# Nanobody variants against a CPXCG motif-containing cysteine-rich protein

The target is a CPXCG motif-containing cysteine-rich protein from the Bacteroidota/Chlorobiota group.

Target sequence: MAPPTRYSFPNAPHAVNVREQSFTCPHCWETTAVLVDPSVREQTYIEDCGVCCRPLRVHIVAQGGRVVSFDVQPTQ

Starting nanobody, numbered sequentially rather than by an antibody scheme: EVQLVESGGGLVQPGRSLTLSCAASGFTVSTLSMGWYRQAPGKQRELVAAIYGDSTTYADSVKGRFTISRDNAKNSIYLQMNSLRPEDTALYYCAALDVSEQKFYWGQGTQVTVSS

Predicted structure:
Amino acid sequence: MAPPTRYSFPNAPHAVNVREQSFTCPHCWETTAVLVDPSVREQTYIEDCGVCCRPLRVHIVAQGGRVVSFDVQPTQ
Amino acid sequence: EVQLVESGGGLVQPGRSLTLSCAASGFTVSTLSMGWYRQAPGKQRELVAAIYGDSTTYADSVKGRFTISRDNAKNSIYLQMNSLRPEDTALYYCAALDVSEQKFYWGQGTQVTVSS
């Protein structure tokens, strides 16, 4: 565990960090987030909104440890 | 180019009804989350209702009185506003949310005034 610094974060090891992807939920229009493993190049899964609990079909594309595409769709 | 055009606002007495319409162009209304915001003078915009697929969401202050709907053939959404109260007085905006772009699109607004 790297300690926090006042000035900068150290470079993270590539391909192992889970990160938050923030977005506005299309059901309730509240800000929420999902956790993403950016070492997986392409993934689709169902995640409930953390605020309204309604399901979202999440599609994520990642390259070089970065999310390059993020989309949600209704499940019904 | 995305455009949203609201209509249907006006001056009405308390207890009466209005229907707001929002015609969309530049995208298909079924592909984005769409909804209505309102802003009263001196206040921040607040979500009134949203529709996304078959899912609807309402502000607590309007539940049971307002109904959002979508007509894909007319590429439009509507807000049926019943049992209007003076507190519903605001500028009502149609909005669309594109989650992949993290972008809101807004119309110009239509005024609803509820007064004796």
């Amino acid at each position: 565990m790297a300690p926090p610094t006042r000035y900068s974060f150290p470079n993270a090891p590539h391909a192992v960090n889970v990160r938050e992807q923030s977005f506005t939920c299309p059901h309730c229009w509240e800000t929420t987030a999902v956790l993403v493993d950016p070492s997986v190049r392409e993934q689709t899964y169902i995640e409930d909104c953390g605020v309204c609990c309604r399901p979202l079909r999440v599609h994520i594309v990642a390259q070089g440890g970065r999310v390059v595409s993020f989309d949600v769709q209704p499940t019904q | 180019e995305v455009q949203l055009v609201e209509s249907g606002g006006g001056l009405v007495q308390p207890g009466r009804s209005l229907t707001l319409s929002c015609a969309a162009s530049g995208f298909t209304v079924s592909t984005l989350s769409m909804g209505w915001y309102r802003q009263a003078p001196g206040k921040q915009r607040e979500l009134v209702a949203a529709i996304y697929g078959d899912s609807t969401t309402y502000a607590d202050s309007v539940k049971g009185r307002f109904t959002i709907s979508r007509d894909n053939a007319k590429n439009s959404i509507y807000l049926q506003m019943n049992s209007l109260r003076p507190e519903d007085t605001a500028l009502y905006y149609c909005a669309a949310l594109d989650v992949s772009e993290q972008k809101f699109y807004w119309g110009q607004g239509t005024q609803v005034t509820v007064s004796s």

All structures and effects described here are computational predictions, and none has been confirmed by experiment.

## D54A

The first candidate carries D54A in CDR2, and its predicted affinity is higher than that of the starting design. Both the aspartate and the alanine only graze target Q76, so the contacts do not explain the gain. One possibility is that it helps to remove a charge with no clear partner at the edge of the interface. D54A is carried forward.

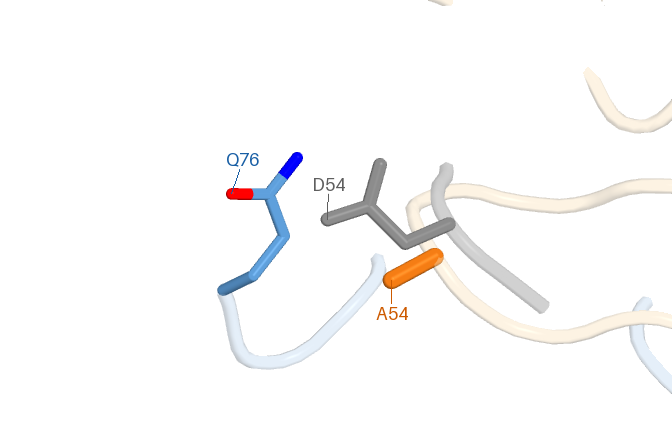
D54A beside target Q76, with the old side chain in gray, the new one in orange and the target in blue. Only one of the repeated predictions is pictured each time, with dashes for its possible hydrogen bonds; a bond that most other predictions lack is treated as absent in the text.

## Y52T

Y52T, also in CDR2, gives a far poorer predicted binder than the best design so far. The tyrosine lies against target P26, H27, Q73 and P74 and hydrogen bonds to the backbone of V72 and Q73. With threonine, the nanobody cannot be placed reliably on the target. The short side chain probably cannot span these two target segments as the ring does, and Y52 stays.

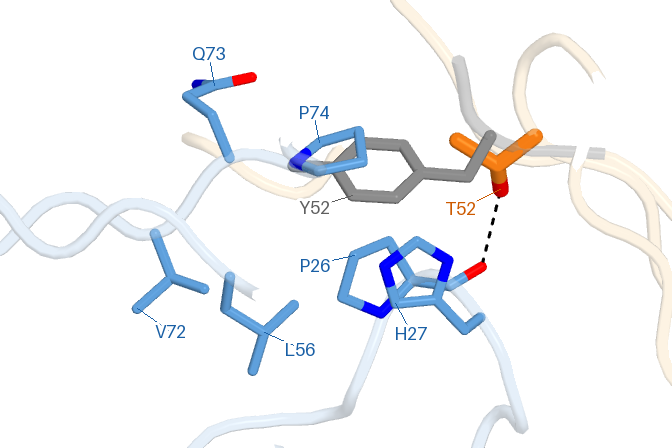
Y52T with target P26, H27, L56 and V72 to P74.

## Y52W/S55E

Together, Y52W and S55E are predicted to strengthen binding. W52 loses the tyrosine's hydrogen bonds to the target backbone, but keeps its packing partners and adds target L56 and V72. E55 rests against target H27, whereas the serine hydrogen bonded to H27 and R54. Binder T57 also gains packing against H27.

The larger indole plausibly covers more nonpolar surface, although neither mutation is tested alone and the credit cannot be divided. Both join D54A in the best design so far.

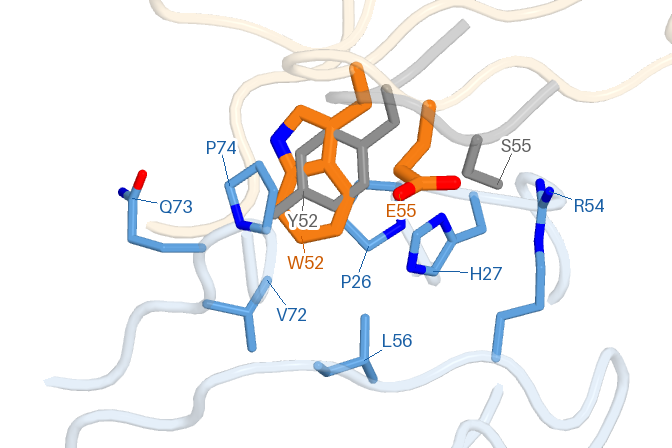
Y52W/S55E with target P26, H27, R54, L56 and V72 to P74.

## E55Q

E55Q leaves predicted affinity essentially unchanged. Glutamine has nearly the shape of glutamate without the charge, and it leans on target H27 as the glutamate does. This suggests that a negative charge at binder position 55 contributes little in this background. The design keeps E55.

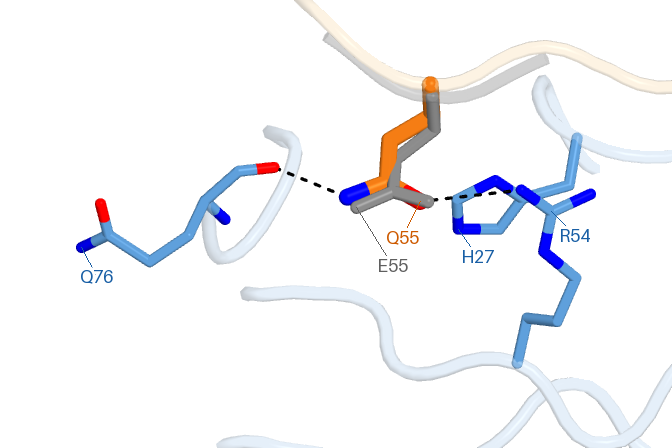
E55Q near target H27, R54 and Q76.

## V99M

In CDR3, the predicted effect of V99M is negative. Valine sits in a hydrophobic patch formed by target F23, P26, F70 and V72. Methionine still meets F23, P26 and V72 but loses F70, and neighboring binder S100 no longer contacts target D71. The compact, branched valine seems to fit this patch better than a long, flexible chain, even though both are nonpolar. V99 is retained.

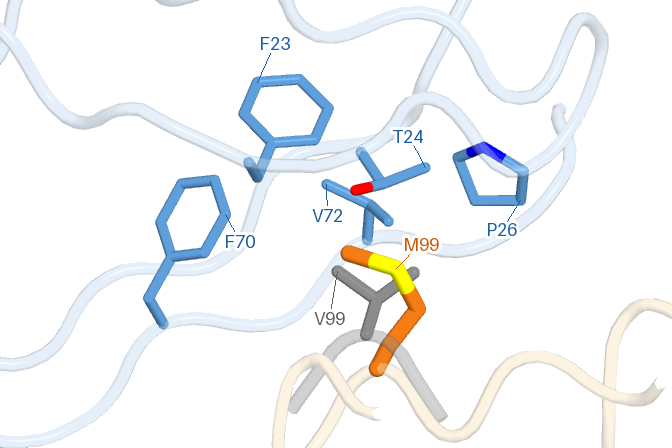
V99M among target F23, T24, P26, F70 and V72.

## T57L

Predicted affinity is much lower with T57L in CDR2. The threonine contacts target H27 and forms hydrogen bonds to the H27 backbone and to target R54. The leucine candidate yields no dependable model of the complex. Leucine is bulkier and has no hydroxyl, so lost hydrogen bonds and crowding are both plausible causes. The mutation is dropped.

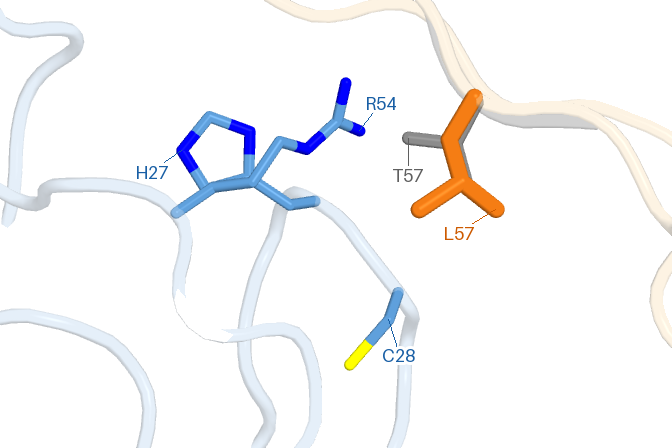
T57L superimposed on the earlier design's pose, with target H27, C28 and R54.

## A95Y

A95Y in CDR3 is predicted to weaken binding greatly. The alanine touches target W29, which is also surrounded by binder S33, Y37, L47, A50, L97 and F104. With tyrosine, the binding orientation becomes uncertain. There is probably too little room for another large ring in the pocket that receives W29, and A95 remains.

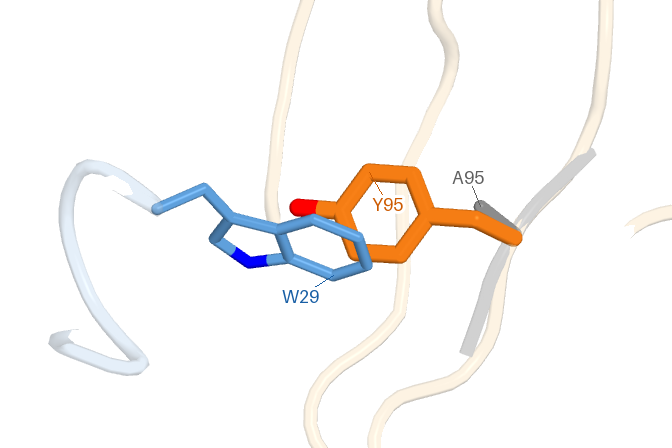
A95Y overlaid on the earlier design's pose, next to target W29.

## G53M/T57H

The G53M/T57H candidate is a poorer predicted binder than the best design so far. M53 settles against target P74, which the glycine hardly reaches. H57 lies against target H27 and C28 but lacks the threonine's hydrogen bonds to the H27 backbone and R54. The added packing may fail to make up for those bonds, though replacing the glycine could carry its own cost. Neither mutation is kept.

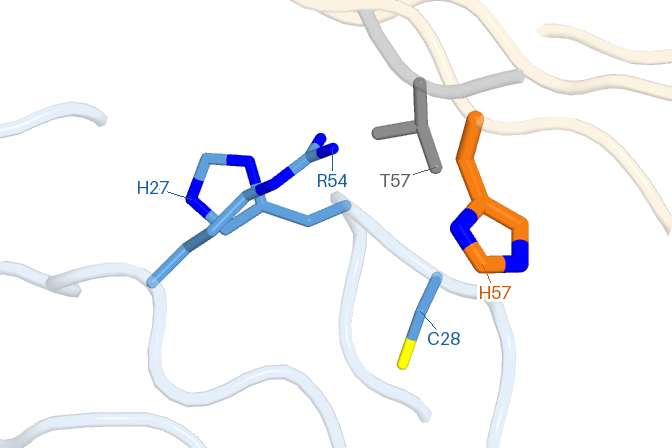
T57H with target H27, C28 and R54.

## W52S/F104D

W52S/F104D has a strongly negative predicted effect. Before the change, binder W52 bridges target P26 and H27, L56 and the V72 to P74 stretch, while binder F104 covers target T24 and W29. Afterward, no trustworthy arrangement of the two proteins emerges. Small polar side chains presumably strip nonpolar packing from both sites, but their separate costs are unknown. The best design so far is unchanged.

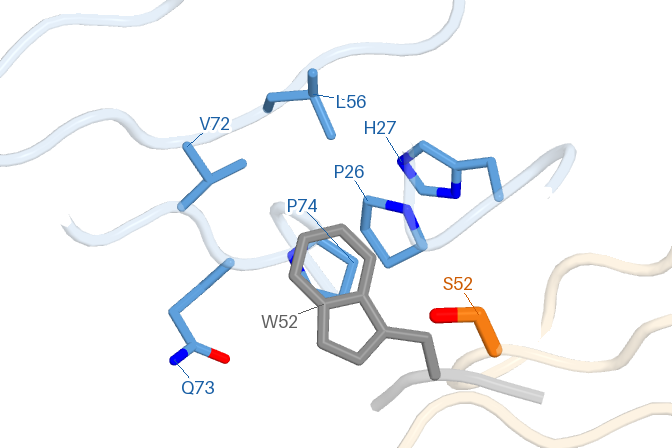
W52S with target P26, H27, L56 and V72 to P74.

## A95V/F104M

Combining A95V and F104M in CDR3 produces a better predicted binder. V95 contacts target W29, as the alanine did, and M104 keeps the phenylalanine's contact with W29 while giving up target T24.

No new partner accounts for the gain. Valine may fill a little spare space where tyrosine was apparently too large, and flexible methionine may adapt more closely to the target indole. The improvement belongs to the pair, and both mutations are carried forward.

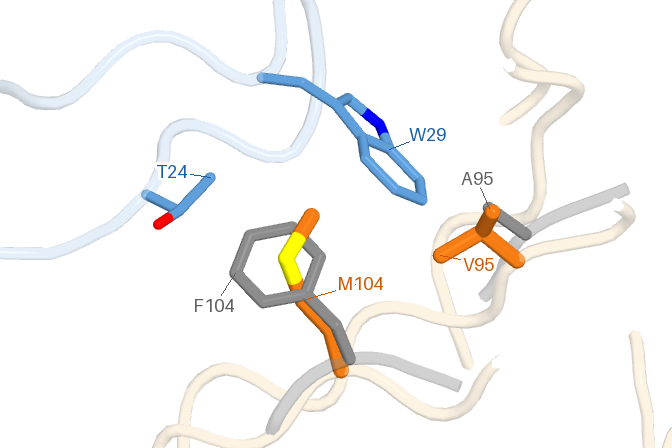
A95V/F104M beside target T24 and W29.

## S33D/G53K

With S33D/G53K, predicted affinity is far lower than in the best design so far. S33 in CDR1 nestles against target P26 and W29, hydrogen bonding to the P26 backbone and to W29, while binder G53 only skims target P74. The candidate has no well-defined binding mode. Burying a carboxylate in the serine's snug site is likely to be costly, and the lysine may also disturb CDR2. Both mutations are discarded.

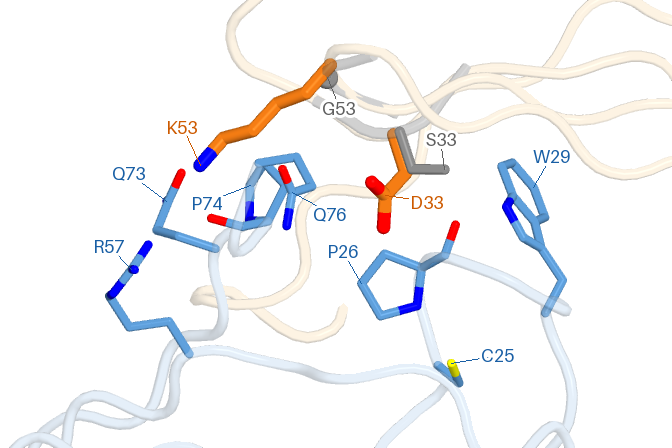
S33D/G53K placed on the earlier design's pose, with target residues including P26, W29, Q73 and P74.

## S33W/G35F

The CDR1 pair S33W/G35F is predicted to weaken binding sharply. It removes the serine hydroxyl that bonds to the target at P26 and W29, and it adds a ring where binder G35 has only marginal contact with W29. The resulting complex is too uncertain for new contacts to be assigned. The two bulky side chains probably intrude on space that target W29 needs, although either alone might be responsible. S33 and G35 stay.

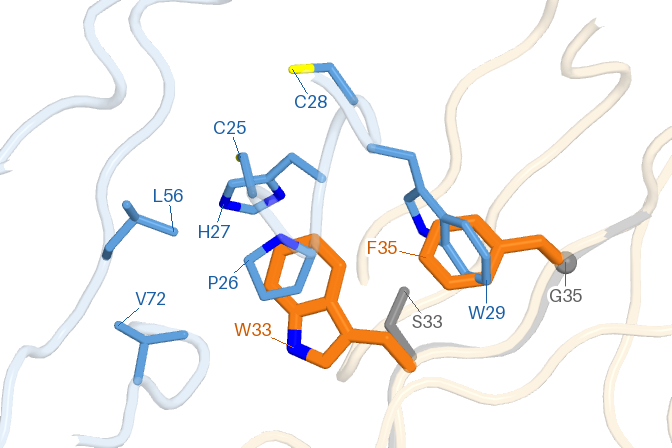
S33W/G35F superimposed on the earlier design's pose, with target C25 to W29, L56 and V72.

## W52I/S100Y

W52I/S100Y makes a much poorer predicted binder. The mutations replace the indole lying across target P26, H27, L56 and V72 to P74, along with the small serine next to target D71. No reliable placement is obtained for this candidate. Isoleucine is hydrophobic but lacks a broad, flat face, so the result fits a need for an aromatic ring at binder position 52. The tyrosine at 100 may contribute too, and neither mutation is adopted.

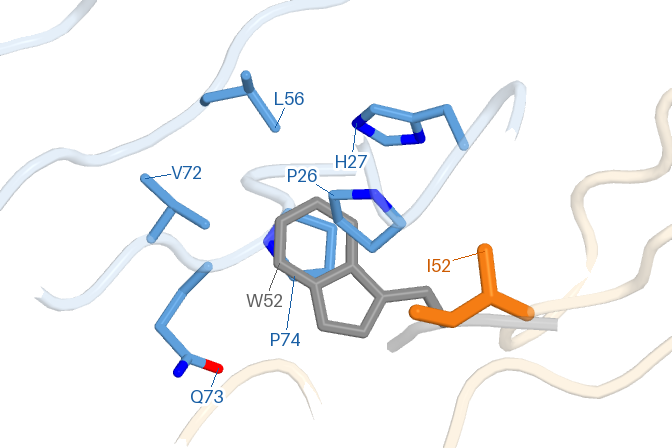
W52I with target P26, H27, L56 and V72 to P74.

## G53L/S100T

For G53L/S100T, the predicted effect is strongly negative. L53 makes fuller contact with target P74 than the glycine does, T100 hydrogen bonds to target D71 where the serine simply rests against it, and binder Q102 gains contact with target F23.

These contacts look favorable and do not explain the loss. Glycine may permit a CDR2 backbone shape that other residues strain, which would fit the candidates containing G53M and G53K, but position 53 is never changed alone. The design retains G53 and S100.

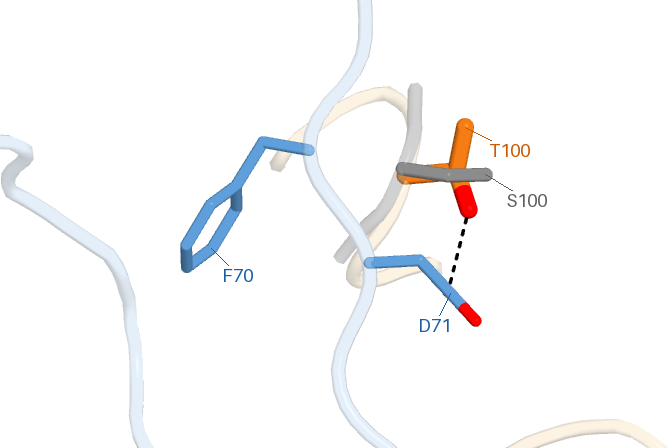
S100T beside target F70 and D71.

## W52S/M104D

Predicted affinity is far lower for W52S/M104D. The candidate gives up the broad tryptophan surface against target P26, H27 and their surroundings, and it puts a charge where binder M104 meets target W29. Its position on the target cannot be predicted with confidence. As with W52S/F104D, lost nonpolar packing is the likely cause, and having valine at binder position 95 does not rescue the combination. It is not kept.

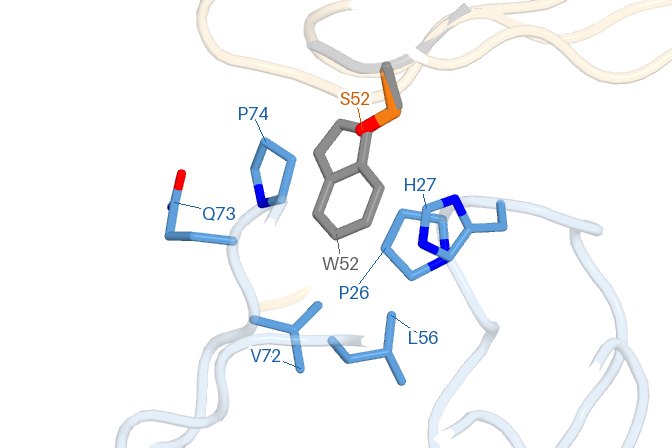
W52S overlaid on the earlier design's pose, with target P26, H27, L56 and V72 to P74.

## T57S/M104I

The predicted effect of T57S/M104I is roughly neutral. S57 preserves the hydrogen bonds to the target H27 backbone and R54, though it loses the threonine's packing against H27. I104 contacts target W29 as methionine does, while binder A50 loses its contact with W29.

Unless the two mutations offset each other, this suggests that the hydroxyl matters more than the methyl group at position 57, and that position 104 accepts more than one aliphatic side chain. T57 and M104 remain.

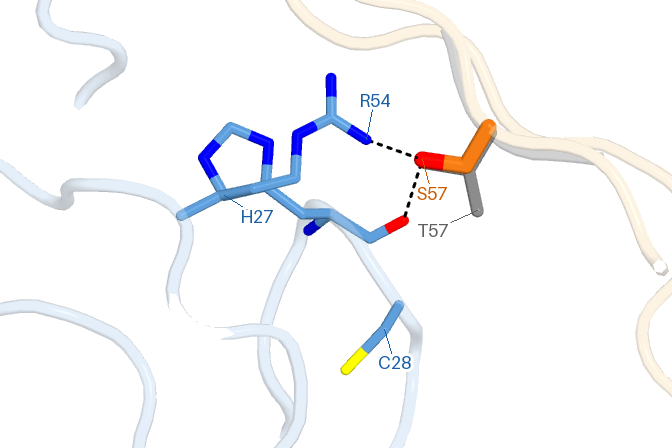
T57S with target H27, C28 and R54.

## The final design

The best design overall carries Y52W/D54A/S55E/A95V/F104M. It is a far better predicted binder than the starting nanobody, and its interface is modelled with confidence. In this model, binder E55 also forms a salt bridge with target R54.

Final sequence: EVQLVESGGGLVQPGRSLTLSCAASGFTVSTLSMGWYRQAPGKQRELVAAIWGAETTYADSVKGRFTISRDNAKNSIYLQMNSLRPEDTALYYCVALDVSEQKMYWGQGTQVTVSS

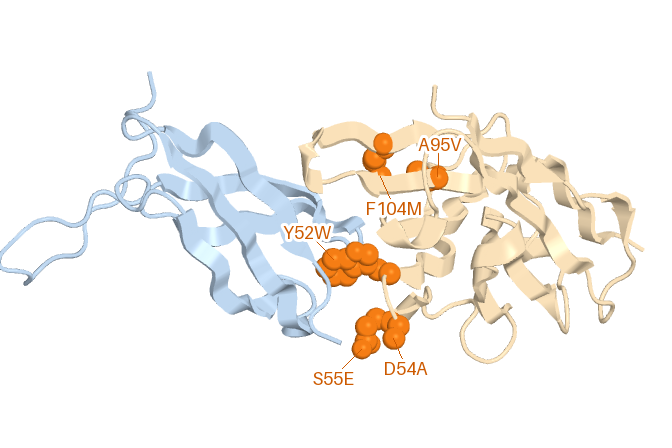
The final complex, with the target in pale blue, the binder in pale orange and the side chains that differ from the start as orange spheres.

## What the predictions favor

The predictions favor a binder that encloses target W29 in a mostly nonpolar pocket without crowding it. Binder Y37, L47, A50, V95, L97 and M104 line this pocket, and a small serine at 33 supplies hydrogen bonds. Valine at 95 with methionine at 104 is preferred to alanine with phenylalanine. Nearby, a compact valine at 99 suits the patch around target F23 and F70.

In CDR2, the favored features are a large aromatic residue at 52, spanning target P26, H27 and V72 to P74, and a small hydroxyl-bearing residue at 57 that bonds to the target H27 backbone and R54. Alanine is preferred to aspartate at binder position 54, while 55 accepts glutamate or glutamine.

Single mutations argue against threonine at 52, leucine at 57, tyrosine at 95 and methionine at 99. Paired mutations, with less certainty about each position, argue against charge or bulk at 33, replacing the glycines at 35 and 53, enlarging S100, and placing aspartate at 104.